Designing an antibody against 4-hydroxybenzoyl-CoA thioesterase

The target is a bacterial 4-hydroxybenzoyl-CoA thioesterase, and the site considered here is a mostly helical surface formed by two stretches far apart in sequence.

Target sequence: MSLVVRKTIDIRFSEVDSMRVVWHGSYVKFLEDGRECFGDKFGLGYLDVAAQGLLIPIVDMKLSYKKSAKYGDKLVVETRFISSLAAKLIFEYTIYRKADMAVLVKAQTTQVFTDKEGQLLLCCPDFYIDWKSSVGILK

Starting antibody Fv: VH: QVQLVQSGAEVKKPGASVKVSCKGSGYTLTGNFIHWVRQAPGQRLEWIGEIKLFDGKTKYNQKFKGRVTLTVDISASTAYMELSSLRSEDTAVYYCARALPPYWLYIWGQGTLVTVSS VL: DVVMTQSPLSLPVTPGEPASISCRSSQSLLDSNGRNRLNWYLQKPGQSPQLLIYGASRRLSGVPDRFSGSGSGTDFTLKISRVEAEDVGVYYCMQTLQIPLTFGQGTKVEIK

In silico complex, binder last:
Amino acid sequence: MSLVVRKTIDIRFSEVDSMRVVWHGSYVKFLEDGRECFGDKFGLGYLDVAAQGLLIPIVDMKLSYKKSAKYGDKLVVETRFISSLAAKLIFEYTIYRKADMAVLVKAQTTQVFTDKEGQLLLCCPDFYIDWKSSVGILK
Amino acid sequence: QVQLVQSGAEVKKPGASVKVSCKGSGYTLTGNFIHWVRQAPGQRLEWIGEIKLFDGKTKYNQKFKGRVTLTVDISASTAYMELSSLRSEDTAVYYCARALPPYWLYIWGQGTLVTVSS
Amino acid sequence: DVVMTQSPLSLPVTPGEPASISCRSSQSLLDSNGRNRLNWYLQKPGQSPQLLIYGASRRLSGVPDRFSGSGSGTDFTLKISRVEAEDVGVYYCMQTLQIPLTFGQGTKVEIK
Repeated sequence: MSLVVRKTIDIRFSEVDSMRVVWHGSYVKFLEDGRECFGDKFGLGYLDVAAQGLLIPIVDMKLSYKKSAKYGDKLVVETRFISSLAAKLIFEYTIYRKADMAVLVKAQTTQVFTDKEGQLLLCCPDFYIDWKSSVGILK
Repeated sequence: QVQLVQSGAEVKKPGASVKVSCKGSGYTLTGNFIHWVRQAPGQRLEWIGEIKLFDGKTKYNQKFKGRVTLTVDISASTAYMELSSLRSEDTAVYYCARALPPYWLYIWGQGTLVTVSS
Repeated sequence: DVVMTQSPLSLPVTPGEPASISCRSSQSLLDSNGRNRLNWYLQKPGQSPQLLIYGASRRLSGVPDRFSGSGSGTDFTLKISRVEAEDVGVYYCMQTLQIPLTFGQGTKVEIK
């Protein structure tokens, strides 16, 4: 079973530059919308992790800009969970223009687990192992 | 903040059915699991069953097999428990709880008193 | 079904003193990964249960460190190092190894 969500985004005026083209930095917020959608659907949201006394900061982010989007376009953010044995959350993203499904952006993020003091967890937390089993990634 | 709000108290006669609702607030009721647990007066907590929200799969305590149905309406952010063929021993407070996988019942609804009497 | 047995069923305590609650299961709660599938809940008067301890010994975020869980296999203990007035209520252990999930009888902690 592939763990994928798709979220439709309506572009706000504040998300475009003076040329009415989506500013490249706005896509970072759209990736967050995708991760929130994923967490809500599969039970791995920020509040679910915070209940464990843990934080999940981003430590790596890569975006490749293929085509522009402009004010008035609708976007689809596809967020895919990438399984790993490491104590990491790895997501791949594809952002499409909804009208023609043209690929606009491809991206990847990596998050780690830390305690509230920022200390890195080197091993997968028990809840993450249990979560992977519950969604069919581990047996 | 995520909260679970349950429907109000109900009084039923033996043989009837009851449907208790459990509405999520703060965020959409999607994600892991909703569990149902009851507590008869002066008795221990008793697990009824679970529903996995992203695929609708259910597991039931066999004690309630054939009498309990768990459902979810994602668009309304609401989970439901229906218990049929009610008996006086079904008088209890019924709780819903959101679980982290698989059985960390960490957010609970306020409870719904169901009274079964003739 | 896994039978969970708590003792004592009633535990009057003086504020500031320790409390200890025992939970015994009819079979081992160790899973295939060596983790103890036991949780502790507190139900304060008039409230829903709240999770305190998971995995026998791990505190949920926000639970004071005066609460500690220990034990393995079939014998488990919840300790409160210094009982406060807000700690009154009924404490339940719950096994999470297999369905149906089952609870102990409860231990009523009250101020004497």

One stretch of the target runs from Asp40 to Gln52, the other from Asp126 to Leu138. Residues are numbered sequentially along each chain, without an antibody numbering scheme. All structures here are computed rather than measured, as is every verdict on whether an edit helps, harms or preserves binding. Each round edits the running best, initially the starting design, which has no reliably modelled position on the target.

What happens with heavy-chain R98A, which shortens a CDR-H3 arginine whose contacts are not yet known? The edit is predicted to be deleterious, so Arg98 stays. The variant cannot be placed reliably either, and no contacts are available to explain the result.

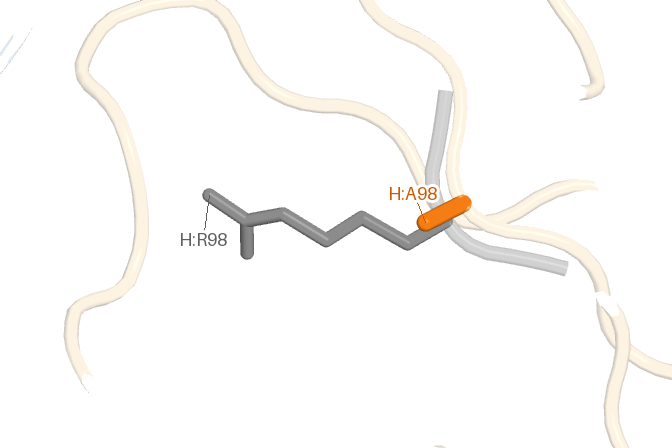
Heavy-chain R98A, with the old binder laid onto the new pose and no target residue near enough to draw; close-ups show old side chains in gray, new ones in orange and target residues in blue. Only one of the repeated predictions is pictured each time, with dashes for its possible hydrogen bonds; the description keeps to bonds found in a majority of the models.

How does heavy-chain N32S/F54H fare, changing CDR-H1 and CDR-H2 residues that also have no known partners? Computed binding goes down, and both edits are dropped. The pose remains uncertain, and neither edit can be singled out.

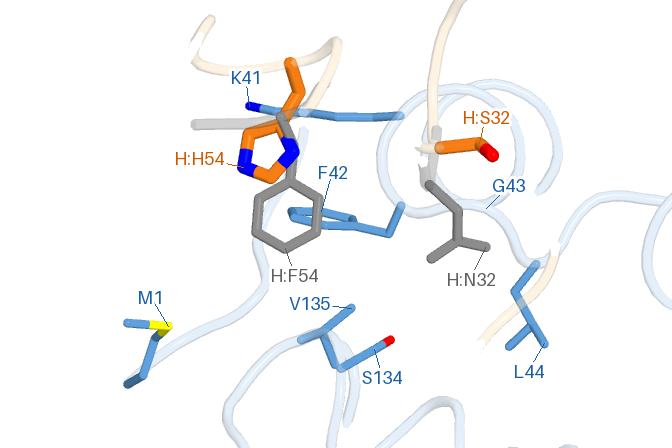
Heavy-chain N32S/F54H near target residues including Lys41, Phe42, Gly43, Ser134 and Val135.

What about heavy-chain T30E/light-chain R37Q, which makes CDR-H1 more negative and CDR-L1 less positive, again with no contacts to go on? This variant is a poorer predicted binder and is set aside. The shift in charge may be unfavorable, but there is no dependable pose to support that idea.

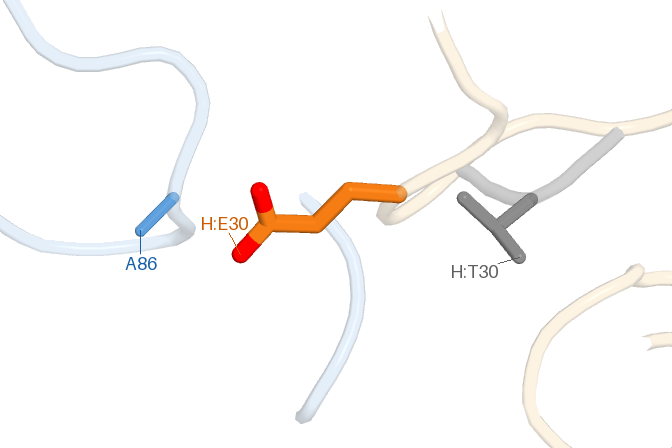
Heavy-chain T30E with target Ala86, the old binder laid onto the new pose.

Does heavy-chain W104L/light-chain N33R, in CDR-H3 and CDR-L1 of the still unplaced antibody, help or hurt? The pair is predicted to strengthen binding and becomes the running best. A credible pose appears, in which light-chain Arg33 rests against target Ile129 and forms a salt bridge with Asp130, while heavy-chain Leu104 only grazes target Gln52. Either the added charge or the removal of a bulky ring could be responsible.

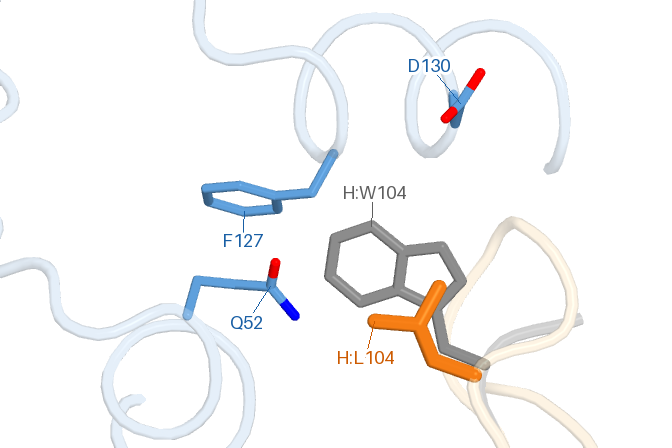
Heavy-chain W104L with target Gln52, Phe127 and Asp130.

What does heavy-chain K52A do, given that this CDR-H2 lysine hydrogen-bonds to the backbone of target Ser134? It is predicted to weaken binding, so the lysine is retained. The pose becomes uncertain again. An alanine side chain cannot donate a hydrogen bond, so the edit probably removes an anchor.

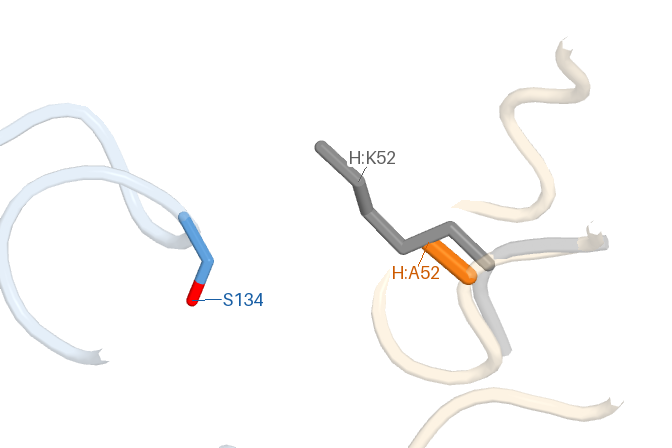
Heavy-chain K52A with target Ser134.

And heavy-chain P101A, at a CDR-H3 proline lying against target Asp130, Trp131 and Ser134? Computed binding goes down sharply, and the edit is discarded. The antibody no longer settles into a trustworthy position. Proline likely supplies both a packing surface and a backbone restraint that alanine cannot match.

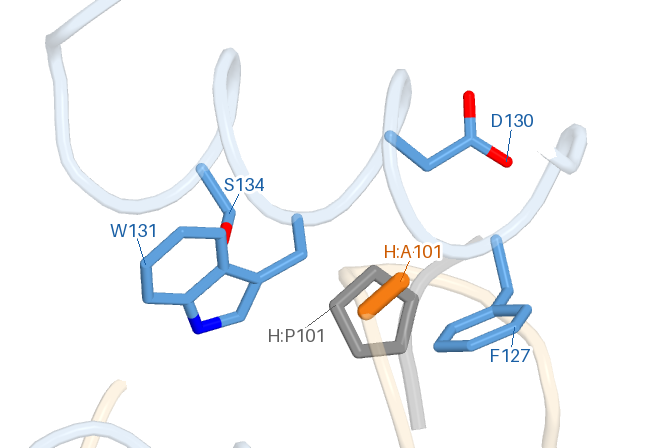
Heavy-chain P101A with target Phe127, Asp130, Trp131 and Ser134.

What follows from heavy-chain Y106S/light-chain R33K? The CDR-H3 tyrosine hydrogen-bonds to target Asp48 and touches Ala51, while the arginine meets target Ile129 and Asp130. The pair is predicted to be strongly deleterious, and the running best stands. No reliable pose survives. Serine may be too short to replace tyrosine, or lysine may pair differently from arginine; this round cannot separate the two.

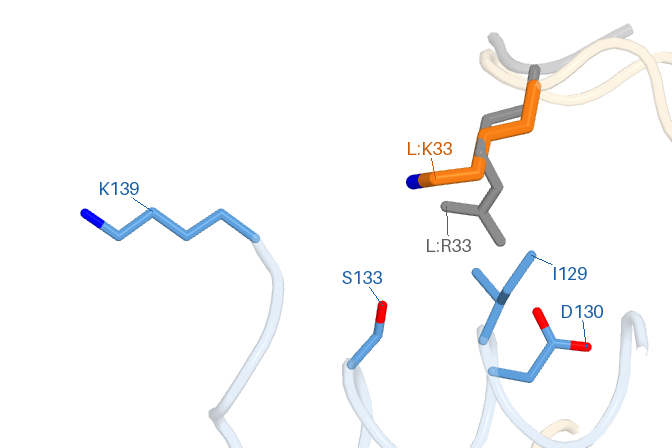
Light-chain R33K with target Ile129, Asp130, Ser133 and Lys139.

How does the interface respond to heavy-chain N32L, when the asparagine touches target Gly43 and hydrogen-bonds to both its backbone and Asp48? The modelled interface improves, and the edit is carried forward. The leucine sits against target Phe42, and heavy-chain Thr30 gains contact with target Asp40. Nonpolar packing on an aromatic ring seems to be worth more here than hydrogen bonds that must compete with water.

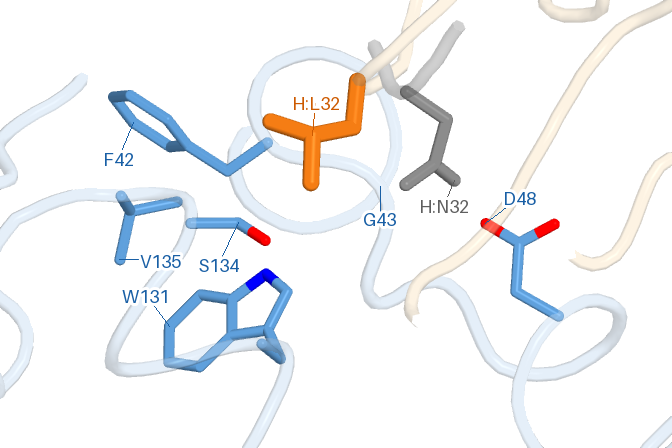
Heavy-chain N32L with target Phe42, Gly43, Asp48, Trp131, Ser134 and Val135.

What of heavy-chain K52R, at the lysine bonded to the backbone of target Ser134? This is a better predicted binder and takes over as the running best. Arginine keeps the hydrogen bond, and heavy-chain Phe54 now leans on target Lys41. The longer side chain, with its broad guanidinium group, may make the bond in a geometry that lets CDR-H2 fit more closely.

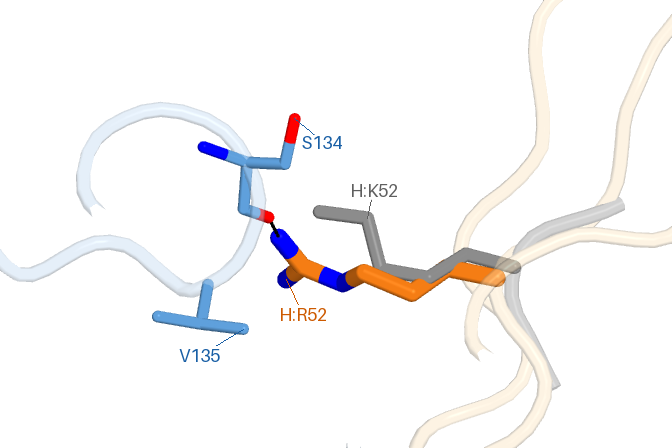
Heavy-chain K52R with target Ser134 and Val135.

Which way does heavy-chain P102G/light-chain L60F go, with the CDR-H3 proline touching target Asp130 and the CDR-L2 leucine touching target Ala51? Computed binding goes up, and both edits are kept. The glycine hardly reaches Asp130, while the phenylalanine stays on Ala51. Elsewhere, heavy-chain Tyr27 meets target Leu47, and light-chain Arg58 gains a salt bridge to target Asp126. A more flexible loop, a larger nonpolar surface, or both might account for the adjustment.

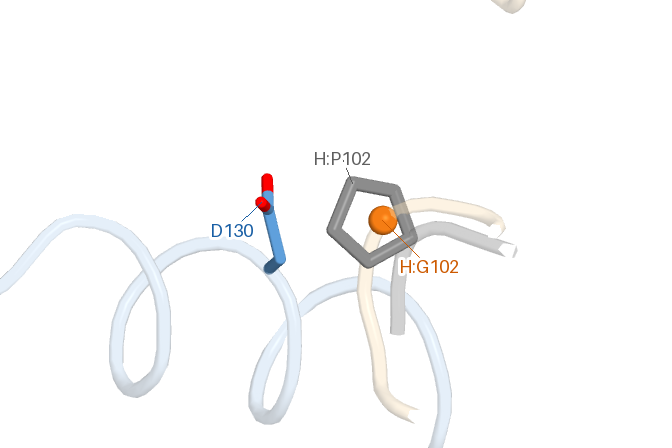
Heavy-chain P102G with target Asp130.

What is the effect of heavy-chain L32Y/F54L? By now Leu32 contacts target Phe42, Ser134 and Val135, and heavy-chain Phe54 contacts target Lys41, Phe42 and Val135. The modelled interface deteriorates greatly, and the pair is rejected. The tyrosine lies against target Gly43 and Asp48, hydrogen-bonding much as the original asparagine does, and the new leucine misses Val135. Light-chain Arg35 and Ser61 gain contacts with the target's Asp126 backbone and Ala51 respectively, but heavy-chain Tyr27 leaves target Leu47. Poorer coverage of the nonpolar patch, through either edit, is a plausible cause.

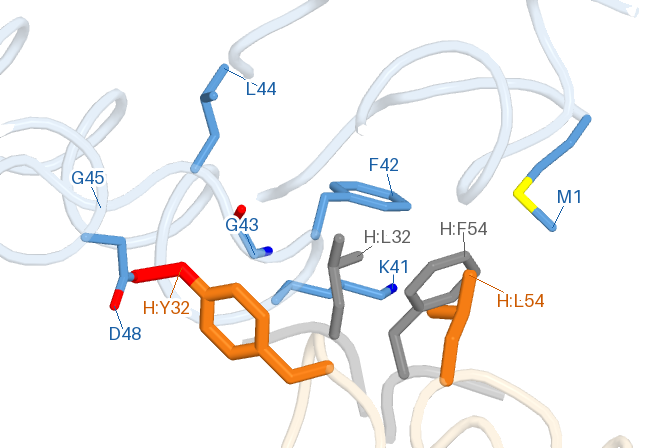
Heavy-chain L32Y/F54L near target residues including Lys41, Phe42, Gly43 and Asp48.

How does heavy-chain R52Y compare, replacing the arginine that bonds to the backbone of target Ser134? It is predicted to weaken binding substantially, so arginine remains. Tyrosine touches Ser134 without the hydrogen bond. New hydrogen bonds from heavy-chain Gly31 and Tyr106, to target Gly43 and Asp48 respectively, do not make up the difference. Together with the alanine result, this suggests a preference for a flexible, positively charged donor.

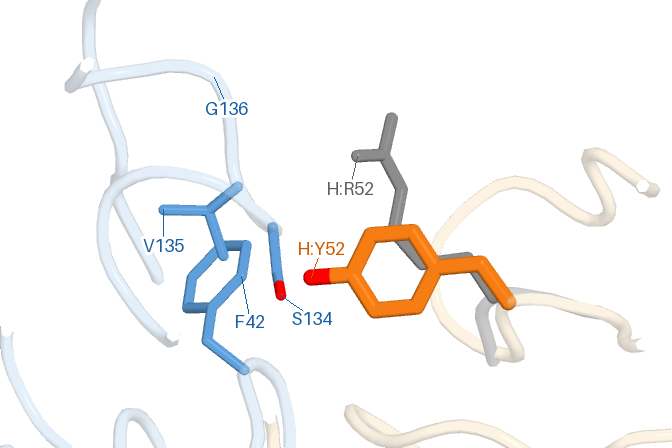
Heavy-chain R52Y with target Phe42, Ser134, Val135 and Gly136.

What comes of heavy-chain L32F/F33H, where the leucine meets target Phe42, Ser134 and Val135 and its CDR-H1 neighbor touches Ser134? The result is a poorer predicted binder and is not kept. Histidine preserves the Ser134 contact, but the new phenylalanine lies on target Gly43 and Asp48. Heavy-chain Tyr27 again loses target Leu47, while light-chain Arg35 bonds to the backbone of target Asp126. Aromatic rings may be too large for leucine's niche, although neither is tested alone.

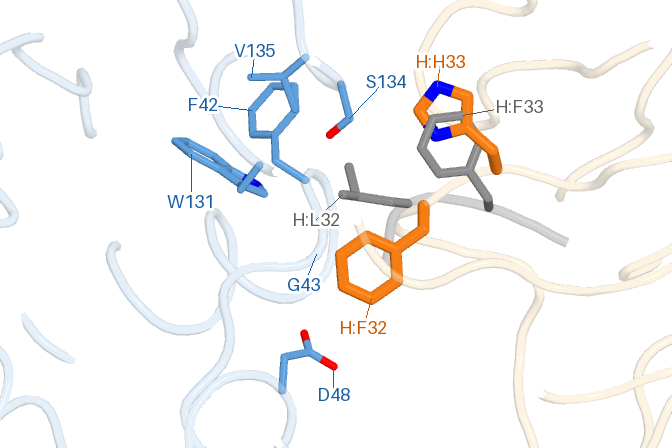
Heavy-chain L32F/F33H with target Phe42, Gly43, Asp48, Trp131, Ser134 and Val135.

What does heavy-chain F33T do alone, removing the ring that rests on target Ser134? It is predicted to be neutral, and the running best keeps phenylalanine. Threonine makes no consistent contact with the target, which suggests that the ring contributes little.

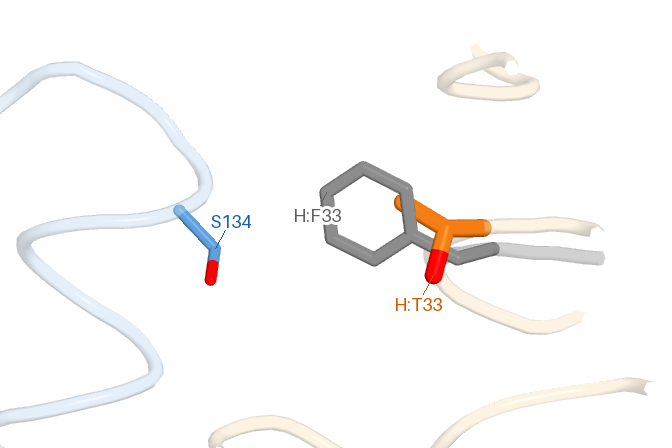
Heavy-chain F33T with target Ser134.

What happens when light-chain R33N restores the starting residue, now that the arginine contacts only target Ile129? Computed binding is about the same, and arginine stays. Asparagine just brushes Ile129; light-chain Arg35 gains a hydrogen bond to the backbone of target Asp126, and heavy-chain Tyr27 loses target Leu47. The arginine appears dispensable here, hinting that heavy-chain W104L matters more in their shared round, though the surrounding design has since changed.

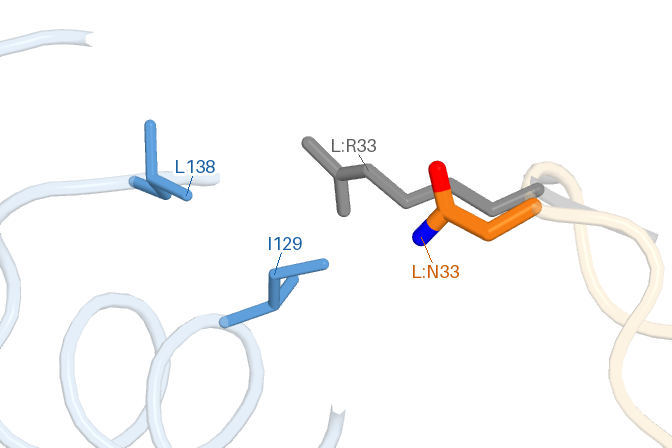
Light-chain R33N with target Ile129 and Leu138.

How about heavy-chain T30H, at the threonine beside target Asp40? The modelled interface neither clearly improves nor deteriorates, so threonine is retained. Histidine touches the same aspartate, suggesting that this contact tolerates either polar side chain.

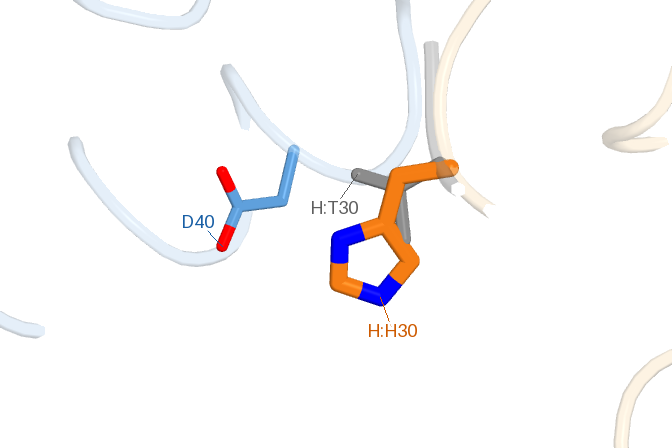
Heavy-chain T30H with target Asp40.

The overall best carries heavy-chain N32L/K52R/P102G/W104L and light-chain N33R/L60F. It is a far better predicted binder than the start, with moderate confidence in its modelled interface.

Final sequence: VH: QVQLVQSGAEVKKPGASVKVSCKGSGYTLTGLFIHWVRQAPGQRLEWIGEIRLFDGKTKYNQKFKGRVTLTVDISASTAYMELSSLRSEDTAVYYCARALPGYLLYIWGQGTLVTVSS VL: DVVMTQSPLSLPVTPGEPASISCRSSQSLLDSRGRNRLNWYLQKPGQSPQLLIYGASRRFSGVPDRFSGSGSGTDFTLKISRVEAEDVGVYYCMQTLQIPLTFGQGTKVEIK

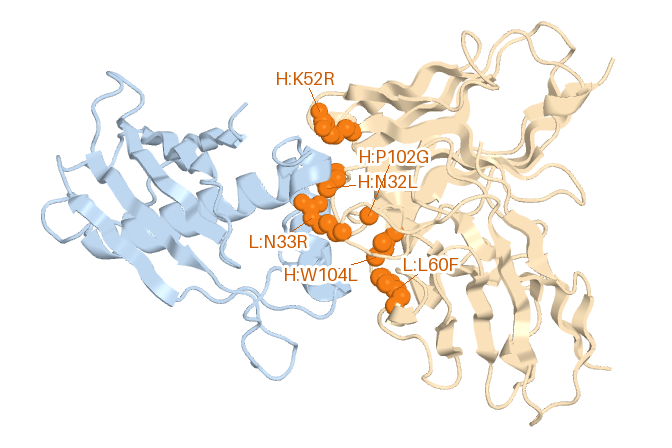
The whole final complex, with the target pale blue, the binder pale orange and side chains that differ from the start as orange spheres.

The predictions favor a binder that covers the target's nonpolar Phe42 and Val135 with heavy-chain Leu32 and Phe54. They also favor a long, positive donor at heavy-chain position 52, preferably arginine, for the backbone of target Ser134, and heavy-chain Pro101 against target Phe127, Asp130 and Trp131.

Around this core, arginines meet acidic residues in the model. Heavy-chain Arg98 pairs with target Asp48, which heavy-chain Leu100 also touches, and light-chain Arg35, Arg37 and Arg58 engage the target's Asp126 and Asp130 patch. Heavy-chain Gly102 and Leu104 and light-chain Phe60 are favored only as members of paired edits, while heavy-chain positions 30 and 33 and light-chain position 33 allow some variation.

The predictions argue against alanine at heavy-chain positions 52, 98 or 101 and against tyrosine at 52. More tentatively, because the evidence comes from pairs, they disfavor aromatic rings at heavy-chain position 32, smaller replacements for heavy-chain Phe54 or Tyr106, and a shift toward negative charge.